Biochemist: How does a nanobody grip a surface where aromatic and aliphatic side chains lie between acidic loops? It has to cover the greasy parts without stranding the charges. The target is a BrnT family toxin from Alphaproteobacteria.

Target: MKIAFDPAKDASNIAKHGLSLGGFHGFDTDVVAIVDDRFDYGETRFQARGRINGIGYCVIYVETDEGVRVISVRRAHDKEMRRYE

Starting nanobody: QVQLQESGGGLVQAGGSLRLSCTYSGQRVIILSMGWFRQAPGKERETVATILMHIRATQYADAVKGRFTISRDNAKDTVYLEMNSLKPEDTAVYYCASRTLGSSLSEFDNWGQGTQVTVSS

Modelled complex:
């Protein structure tokens, strides 16, 4: 599976959240993805929350023919994680 | 080619539970996604639940959210569908399917033979 990202989105994500999109390699456990319908992005975006080495993250991504393209990654605190776990 | 074998179907009363299993074997291909699908008599086959294997993201049809859970066990090369609070309208043949690297986004290209689930009222 290919996990891709746009360099401009990566730069924006680092500036906003302190995290590189290139650092995301999947969650440690199965997590539910939901459609991110906050805006009309012109593509179907998914939101998923999961833990990586015990730390919670919220990831926005698009499915592609080769895997996924990551749009954003941010940390999600334990309170947020419990709402969606 | 990926070979898929479903098991765990049967007859159950409404409100009951079943767990379906799908073992996948035998090939050096990269599996991007696994999924459970169902087809009731006279209806089109529909998606029940899917999982992106690498990042472990799951999705569910609205009709099964909160009642069904897709999961995997890499040690056993198995994907499960836990079905709780079963309803007569869940009666169908359930199929396991996989999408491998190089397939179109919308195409699951390997299918199991199906397992019958019947929910009596």
């Amino acid at each position: 599976m290919k996990i891709a990202f746009d360099p401009a989105k990566d730069a924006s994500n680092i500036a906003k959240h302190g995290l590189s999109l290139g650092g995301f390699h999947g969650f440690d456990t199965d997590v539910v993805a939901i459609v991110d319908d906050r805006f009309d992005y012109g593509e179907t975006r998914f939101q998923a929350r999961g833990r990586i080495n015990g730390i919670g993250y919220c990831v926005i991504y698009v499915e592609t023919d080769e895997g996924v393209r990551v749009i954003s990654v941010r940390r999600a605190h334990d309170k947020e994680m419990r709402r969606y776990e | 080619q990926v070979q898929l074998q479903e098991s765990g179907g049967g007859l159950v009363q409404a409100g009951g539970s079943l767990r379906l299993s799908c073992t996948y074997s035998g090939q050096r291909v990269i599996i991007l996604s696994m999924g459970w699908f169902r087809q009731a008599p006279g209806k089109e086959r529909e998606t029940v639940a899917t999982i992106l294997m690498h990042i472990r993201a799951t999705q569910y049809a609205d009709a099964v959210k909160g009642r069904f859970t897709i999961s995997r066990d890499n040690a056993k090369d198995t994907v499960y569908l836990e079905m709780n609070s079963l309803k007569p309208e869940d009666t169908a043949v359930y199929y396991c399917a996989s999408r491998t690297l190089g397939s179109s986004l919308s195409e699951f290209d390997n299918w199991g033979q199906g397992t019958q689930v019947t929910v009596s009222s």

Structural biologist: Every structure and outcome here is predicted, with no affinity measurements behind it. Numbering runs sequentially along each chain. The nanobody's CDR2 sets I55 against target I3, F24, G26 and Y61, and pairs backbones with target F27, V31 and A33. CDR3 meets the target from E63 to E66. Each variant builds on the parent, the best design so far.

Biochemist: What comes of I55P in CDR2 with R99L in CDR3?

Structural biologist: That variant is expected to be a much weaker binder, with no reliable pose. Proline lacks an amide hydrogen and may disrupt I55's backbone hydrogen bond with target F27. R99 only grazes target T64 and D65 in the parent, but the two effects cannot be separated.

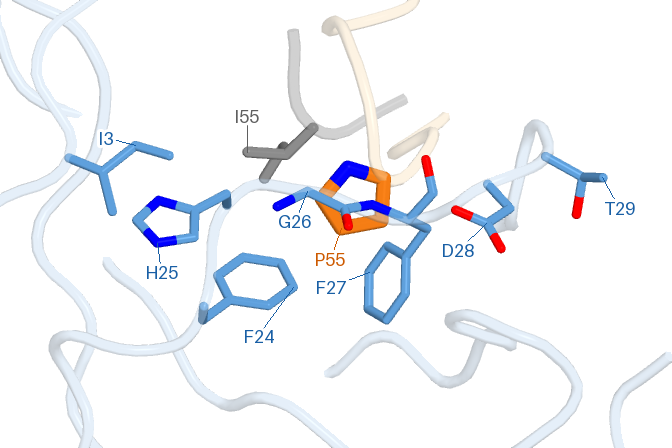
I55P overlaid on the parent's pose near target F24, G26 and F27, with the old side chain gray, the new one orange and target residues blue. Each close-up shows one of several predicted models, with close polar atoms joined by dashes; the text goes by what most predictions agree on, which may be fewer bonds.

Biochemist: And I55L alone?

Structural biologist: A weaker binder is expected, and its placement is uncertain. Leucine is similarly greasy but branches farther from the backbone, so the patch around target F24 and Y61 probably discriminates by shape.

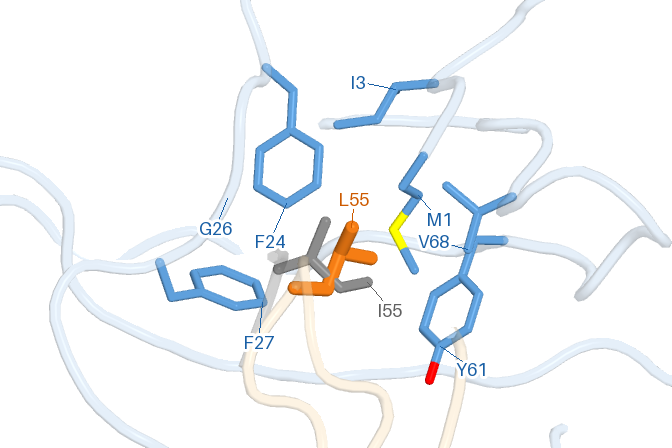
I55L beside target I3, F24 and Y61.

Biochemist: What about S106G in CDR3?

Structural biologist: It is expected to be a stronger binder and becomes the parent. Neither residue makes a steady target contact, although binder I55 gains one with target V68. Glycine may let the loop settle differently; the local contacts offer no explanation.

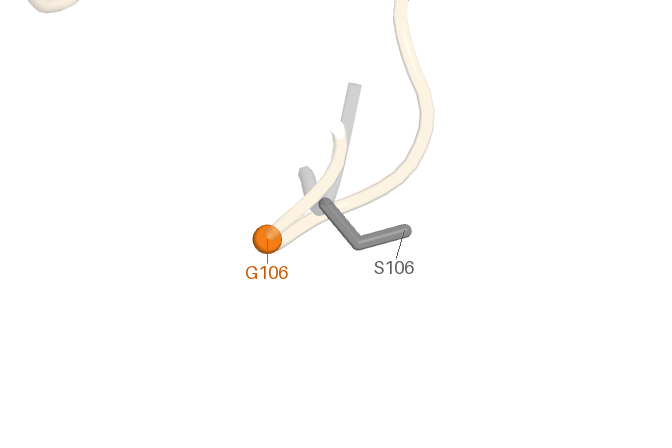
S106G, with no target residue close enough to draw.

Biochemist: How does L52F in CDR2 fare?

Structural biologist: The expectation is a much weaker binder. L52 rests against target Y61 and E63, whereas the variant has no dependable pose. A rigid ring may be too bulky there.

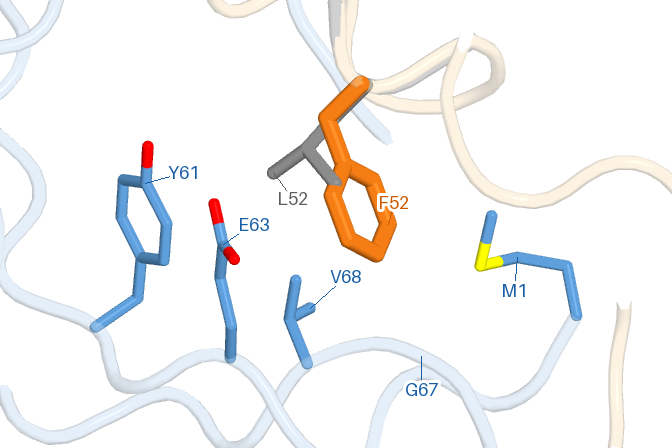
L52F near target Y61, E63 and V68.

Biochemist: And L52A?

Structural biologist: This is expected to be a weaker binder. Alanine loses target Y61 and scarcely reaches E63, suggesting an unfilled space. Binder L105 also loses its hold on target E63 and D65. New contacts from binder L32 to target G67 and binder R99 to target T64 apparently do not compensate.

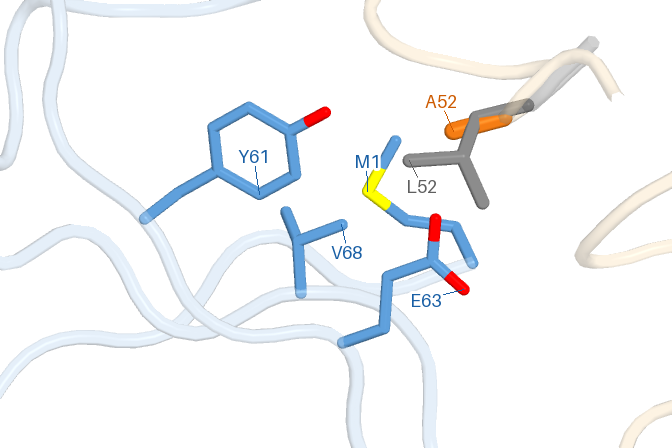
L52A near target Y61 and E63.

Biochemist: What does R56A do in the same loop?

Structural biologist: It is expected to make a much weaker binder, which cannot be placed confidently. R56 lies along target D28, T29 and D30, hydrogen-bonding to the D28 backbone and forming a salt bridge with D30. Alanine could retain the backbone bond to target V31, but lacks the reach and charge this acidic loop seems to need.

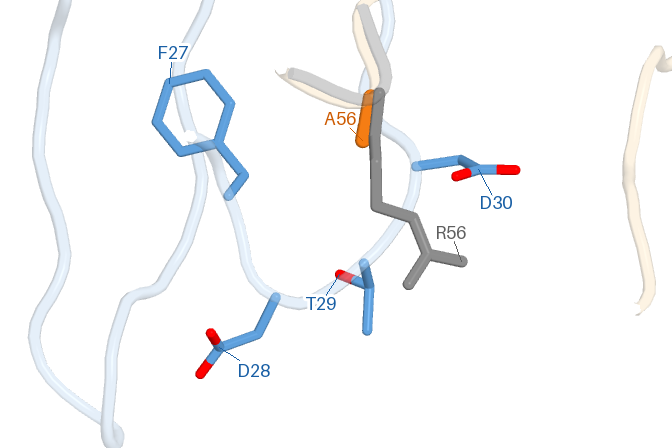
R56A beside target D28, T29 and D30.

Biochemist: Suppose CDR2 takes I51L and L52Y together?

Structural biologist: A much weaker binder is expected, with no settled pose. In the parent, I51 only brushes target D30, while L52 meets target Y61 and E63. Tyrosine may crowd that spot, as phenylalanine seems to, though I51L could contribute.

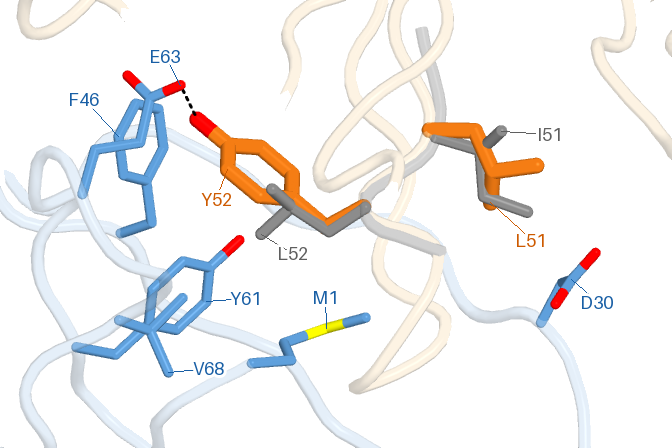
I51L and L52Y near target D30, Y61 and E63.

Biochemist: What about L52R?

Structural biologist: That too is expected to be a much weaker binder. Pairing with target E63 might look plausible, yet no convincing complex emerges. Leucine's compact, nonpolar fit against target Y61 probably matters more than an opposite charge.

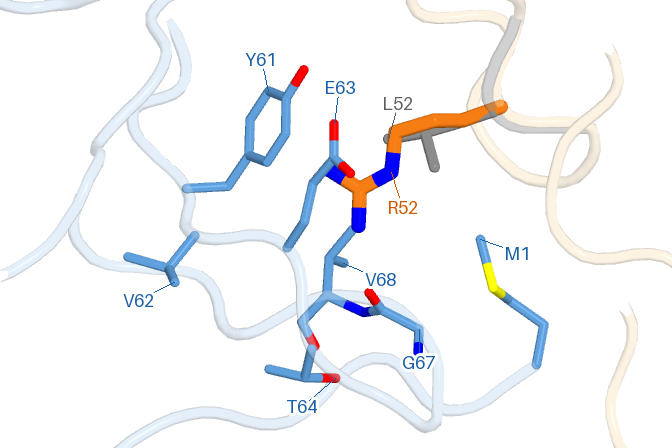
L52R overlaid on the parent's pose near target Y61 and E63.

Biochemist: What happens with I55V?

Structural biologist: The variant is expected to be a much weaker binder. Valine keeps the backbone bond to target F27 and touches F24, F27 and V68, but loses G26 and Y61. Being one carbon smaller, it apparently cannot span the patch.

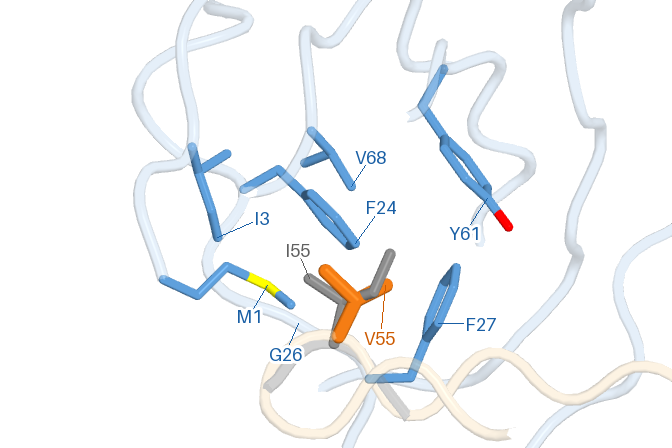
I55V among target F24, F27, Y61 and V68.

Biochemist: And I55T with S103A in CDR3?

Structural biologist: Together they are expected to give a much weaker binder, without a trustworthy pose. Threonine is smaller than isoleucine and brings a hydroxyl to a greasy site. S103 hardly meets target D65, so I suspect I55T, though neither change is isolated.

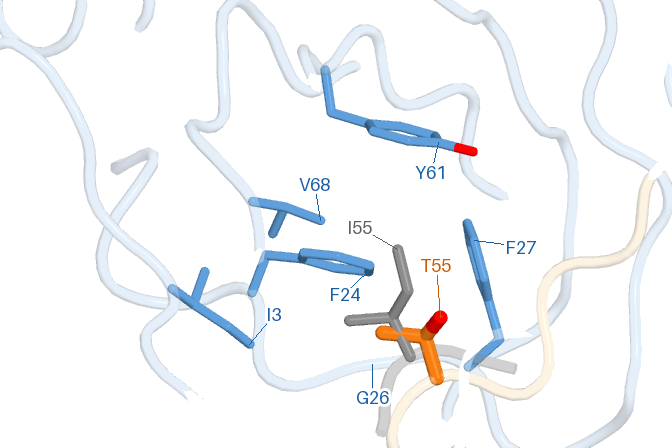
I55T overlaid on the parent's pose near target F24, Y61 and V68.

Biochemist: How about L105F in CDR3?

Structural biologist: It is expected to be a weaker binder. Leucine lies against target E63, and its backbone hydrogen-bonds to target D65. Phenylalanine loses both interactions and merely skims D65, perhaps because the ring displaces the loop.

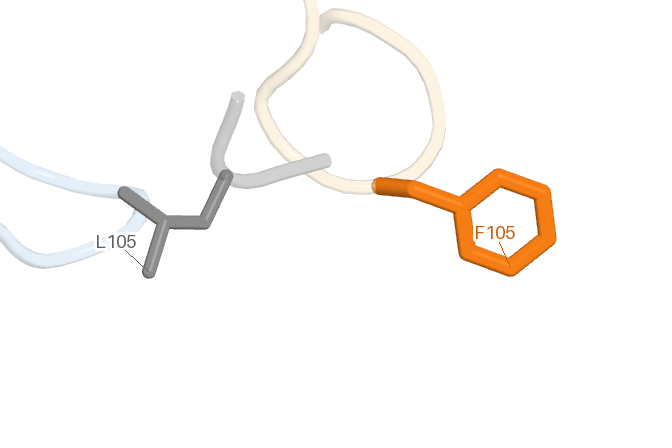
L105F with the parent overlaid on the variant's pose and no target residue close enough to draw.

Biochemist: And L105P?

Structural biologist: A stronger binder is expected, and it becomes the parent. Proline gives up the bond to target D65 but nestles against E63 and T64. Binder R99 gains a salt bridge with target E63 and a hydrogen bond to the T64 backbone, while binder G102 pairs backbones with target D65. Proline's restricted geometry may hold CDR3 in a shape that suits this acidic turn.

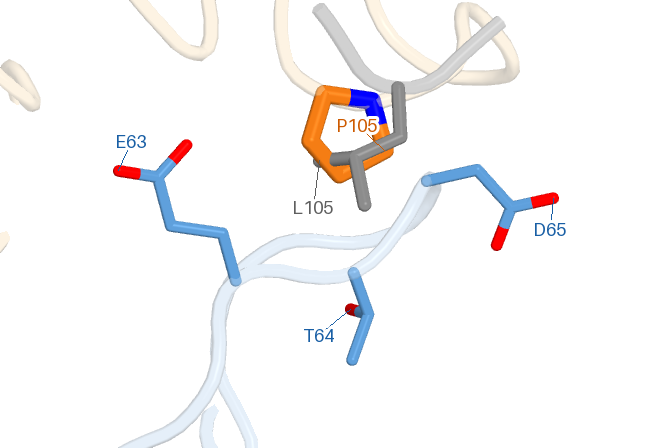
L105P beside target E63, T64 and D65.

Biochemist: What follows from I55R with S104N in CDR3?

Structural biologist: The pair is expected to yield a much weaker binder, with its position unresolved. Arginine would bring a charge to where I55 meets target I3, F24, Y61 and V68, which is probably costly. S104 only grazes target D65, but its replacement may also matter.

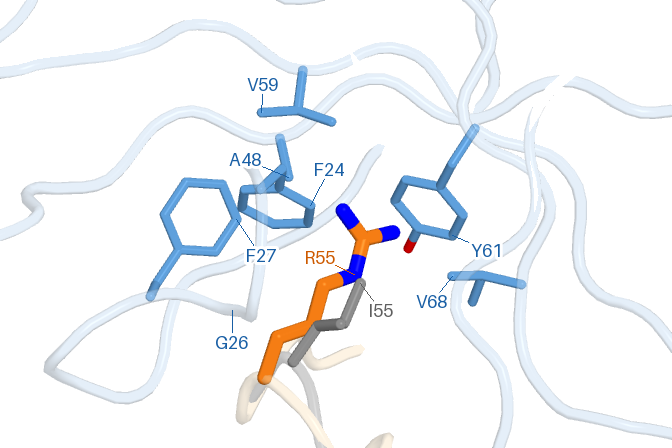
I55R overlaid on the parent's pose near target F24, Y61 and V68.

Biochemist: And H54Y in CDR2 with S104P?

Structural biologist: This variant is expected to be a stronger binder, so both changes carry forward. Histidine contacts target M1 and I3, while tyrosine lies against K2 and I3. Binder L32 also trades target M1 for G67. Position 104 stays at the fringe of target D65. The broader ring may cover the target's N-terminal stretch better, or proline may stiffen CDR3; neither earns the credit alone.

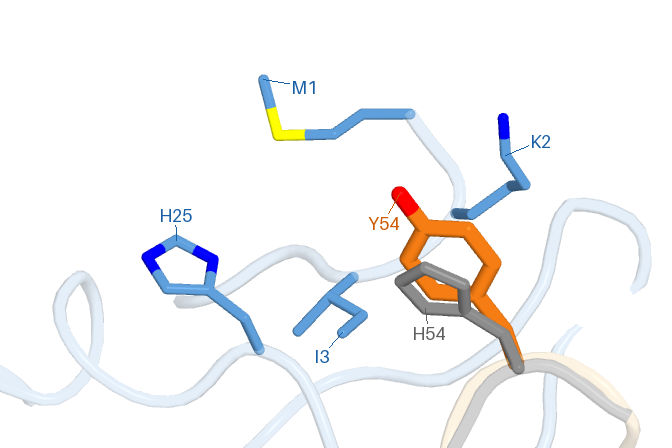
H54Y near target M1, K2 and I3.

Biochemist: What does F108Y in CDR3 do?

Structural biologist: It is expected to bind about equally well, and the parent stays. Neither ring engages the target steadily, which fits the added hydroxyl making little difference.

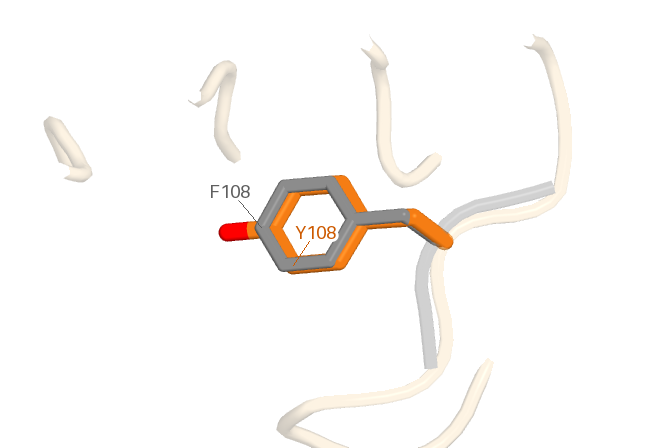
F108Y, with no target residue near enough to show.

Biochemist: What about R56H with R99D?

Structural biologist: That variant is expected to be a much weaker binder, and its pose is uncertain. In the parent, R56 forms a salt bridge with target D30, and R99 another with target E63. Histidine is shorter and mostly neutral, while aspartate would face a like charge. Both bridges are probably lost, but the cost cannot be split between the changes.

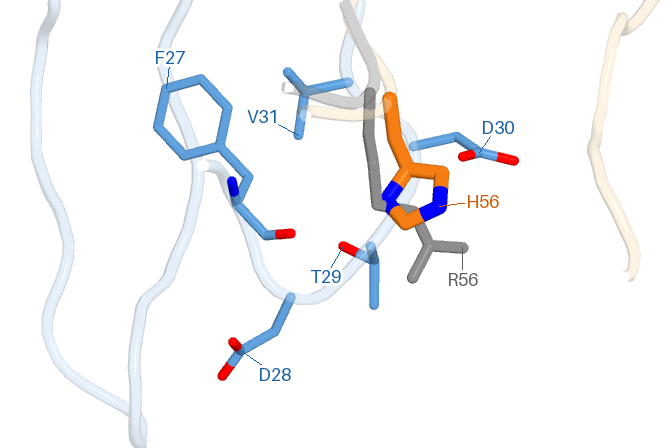
R56H overlaid on the parent's pose near target D28, T29 and D30.

Biochemist: Which design comes out best overall?

Structural biologist: The one carrying H54Y, S104P, L105P and S106G. It is expected to be a much stronger binder than the start, with a confidently modelled interface.

Its sequence: QVQLQESGGGLVQAGGSLRLSCTYSGQRVIILSMGWFRQAPGKERETVATILMYIRATQYADAVKGRFTISRDNAKDTVYLEMNSLKPEDTAVYYCASRTLGSPPGEFDNWGQGTQVTVSS

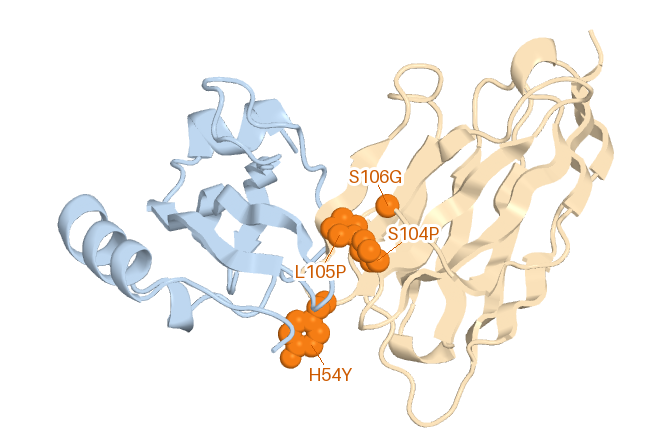
The final complex, with the target pale blue, the binder pale orange and side chains that differ from the start as orange spheres.

Biochemist: So what does this target want from a binder?

Structural biologist: The predictions favor a closely fitted CDR2: isoleucine at 55 for the patch around target F24 and Y61, leucine at 52 against target Y61 and E63, and arginine at 56 for target D30. Binder T58 adds backbone pairing with target V31 and A33, though no variant probes it.

In CDR3 they favor glycine at 106 and proline at 105, with binder R99 and G102 bonding to the target's E63 to D65 turn. Tyrosine at 54 and proline at 104 are supported as a pair. The predictions disfavor rings, a positive charge or a very small side chain at 52, even close relatives of isoleucine at 55, truncation at 56, and phenylalanine at 105.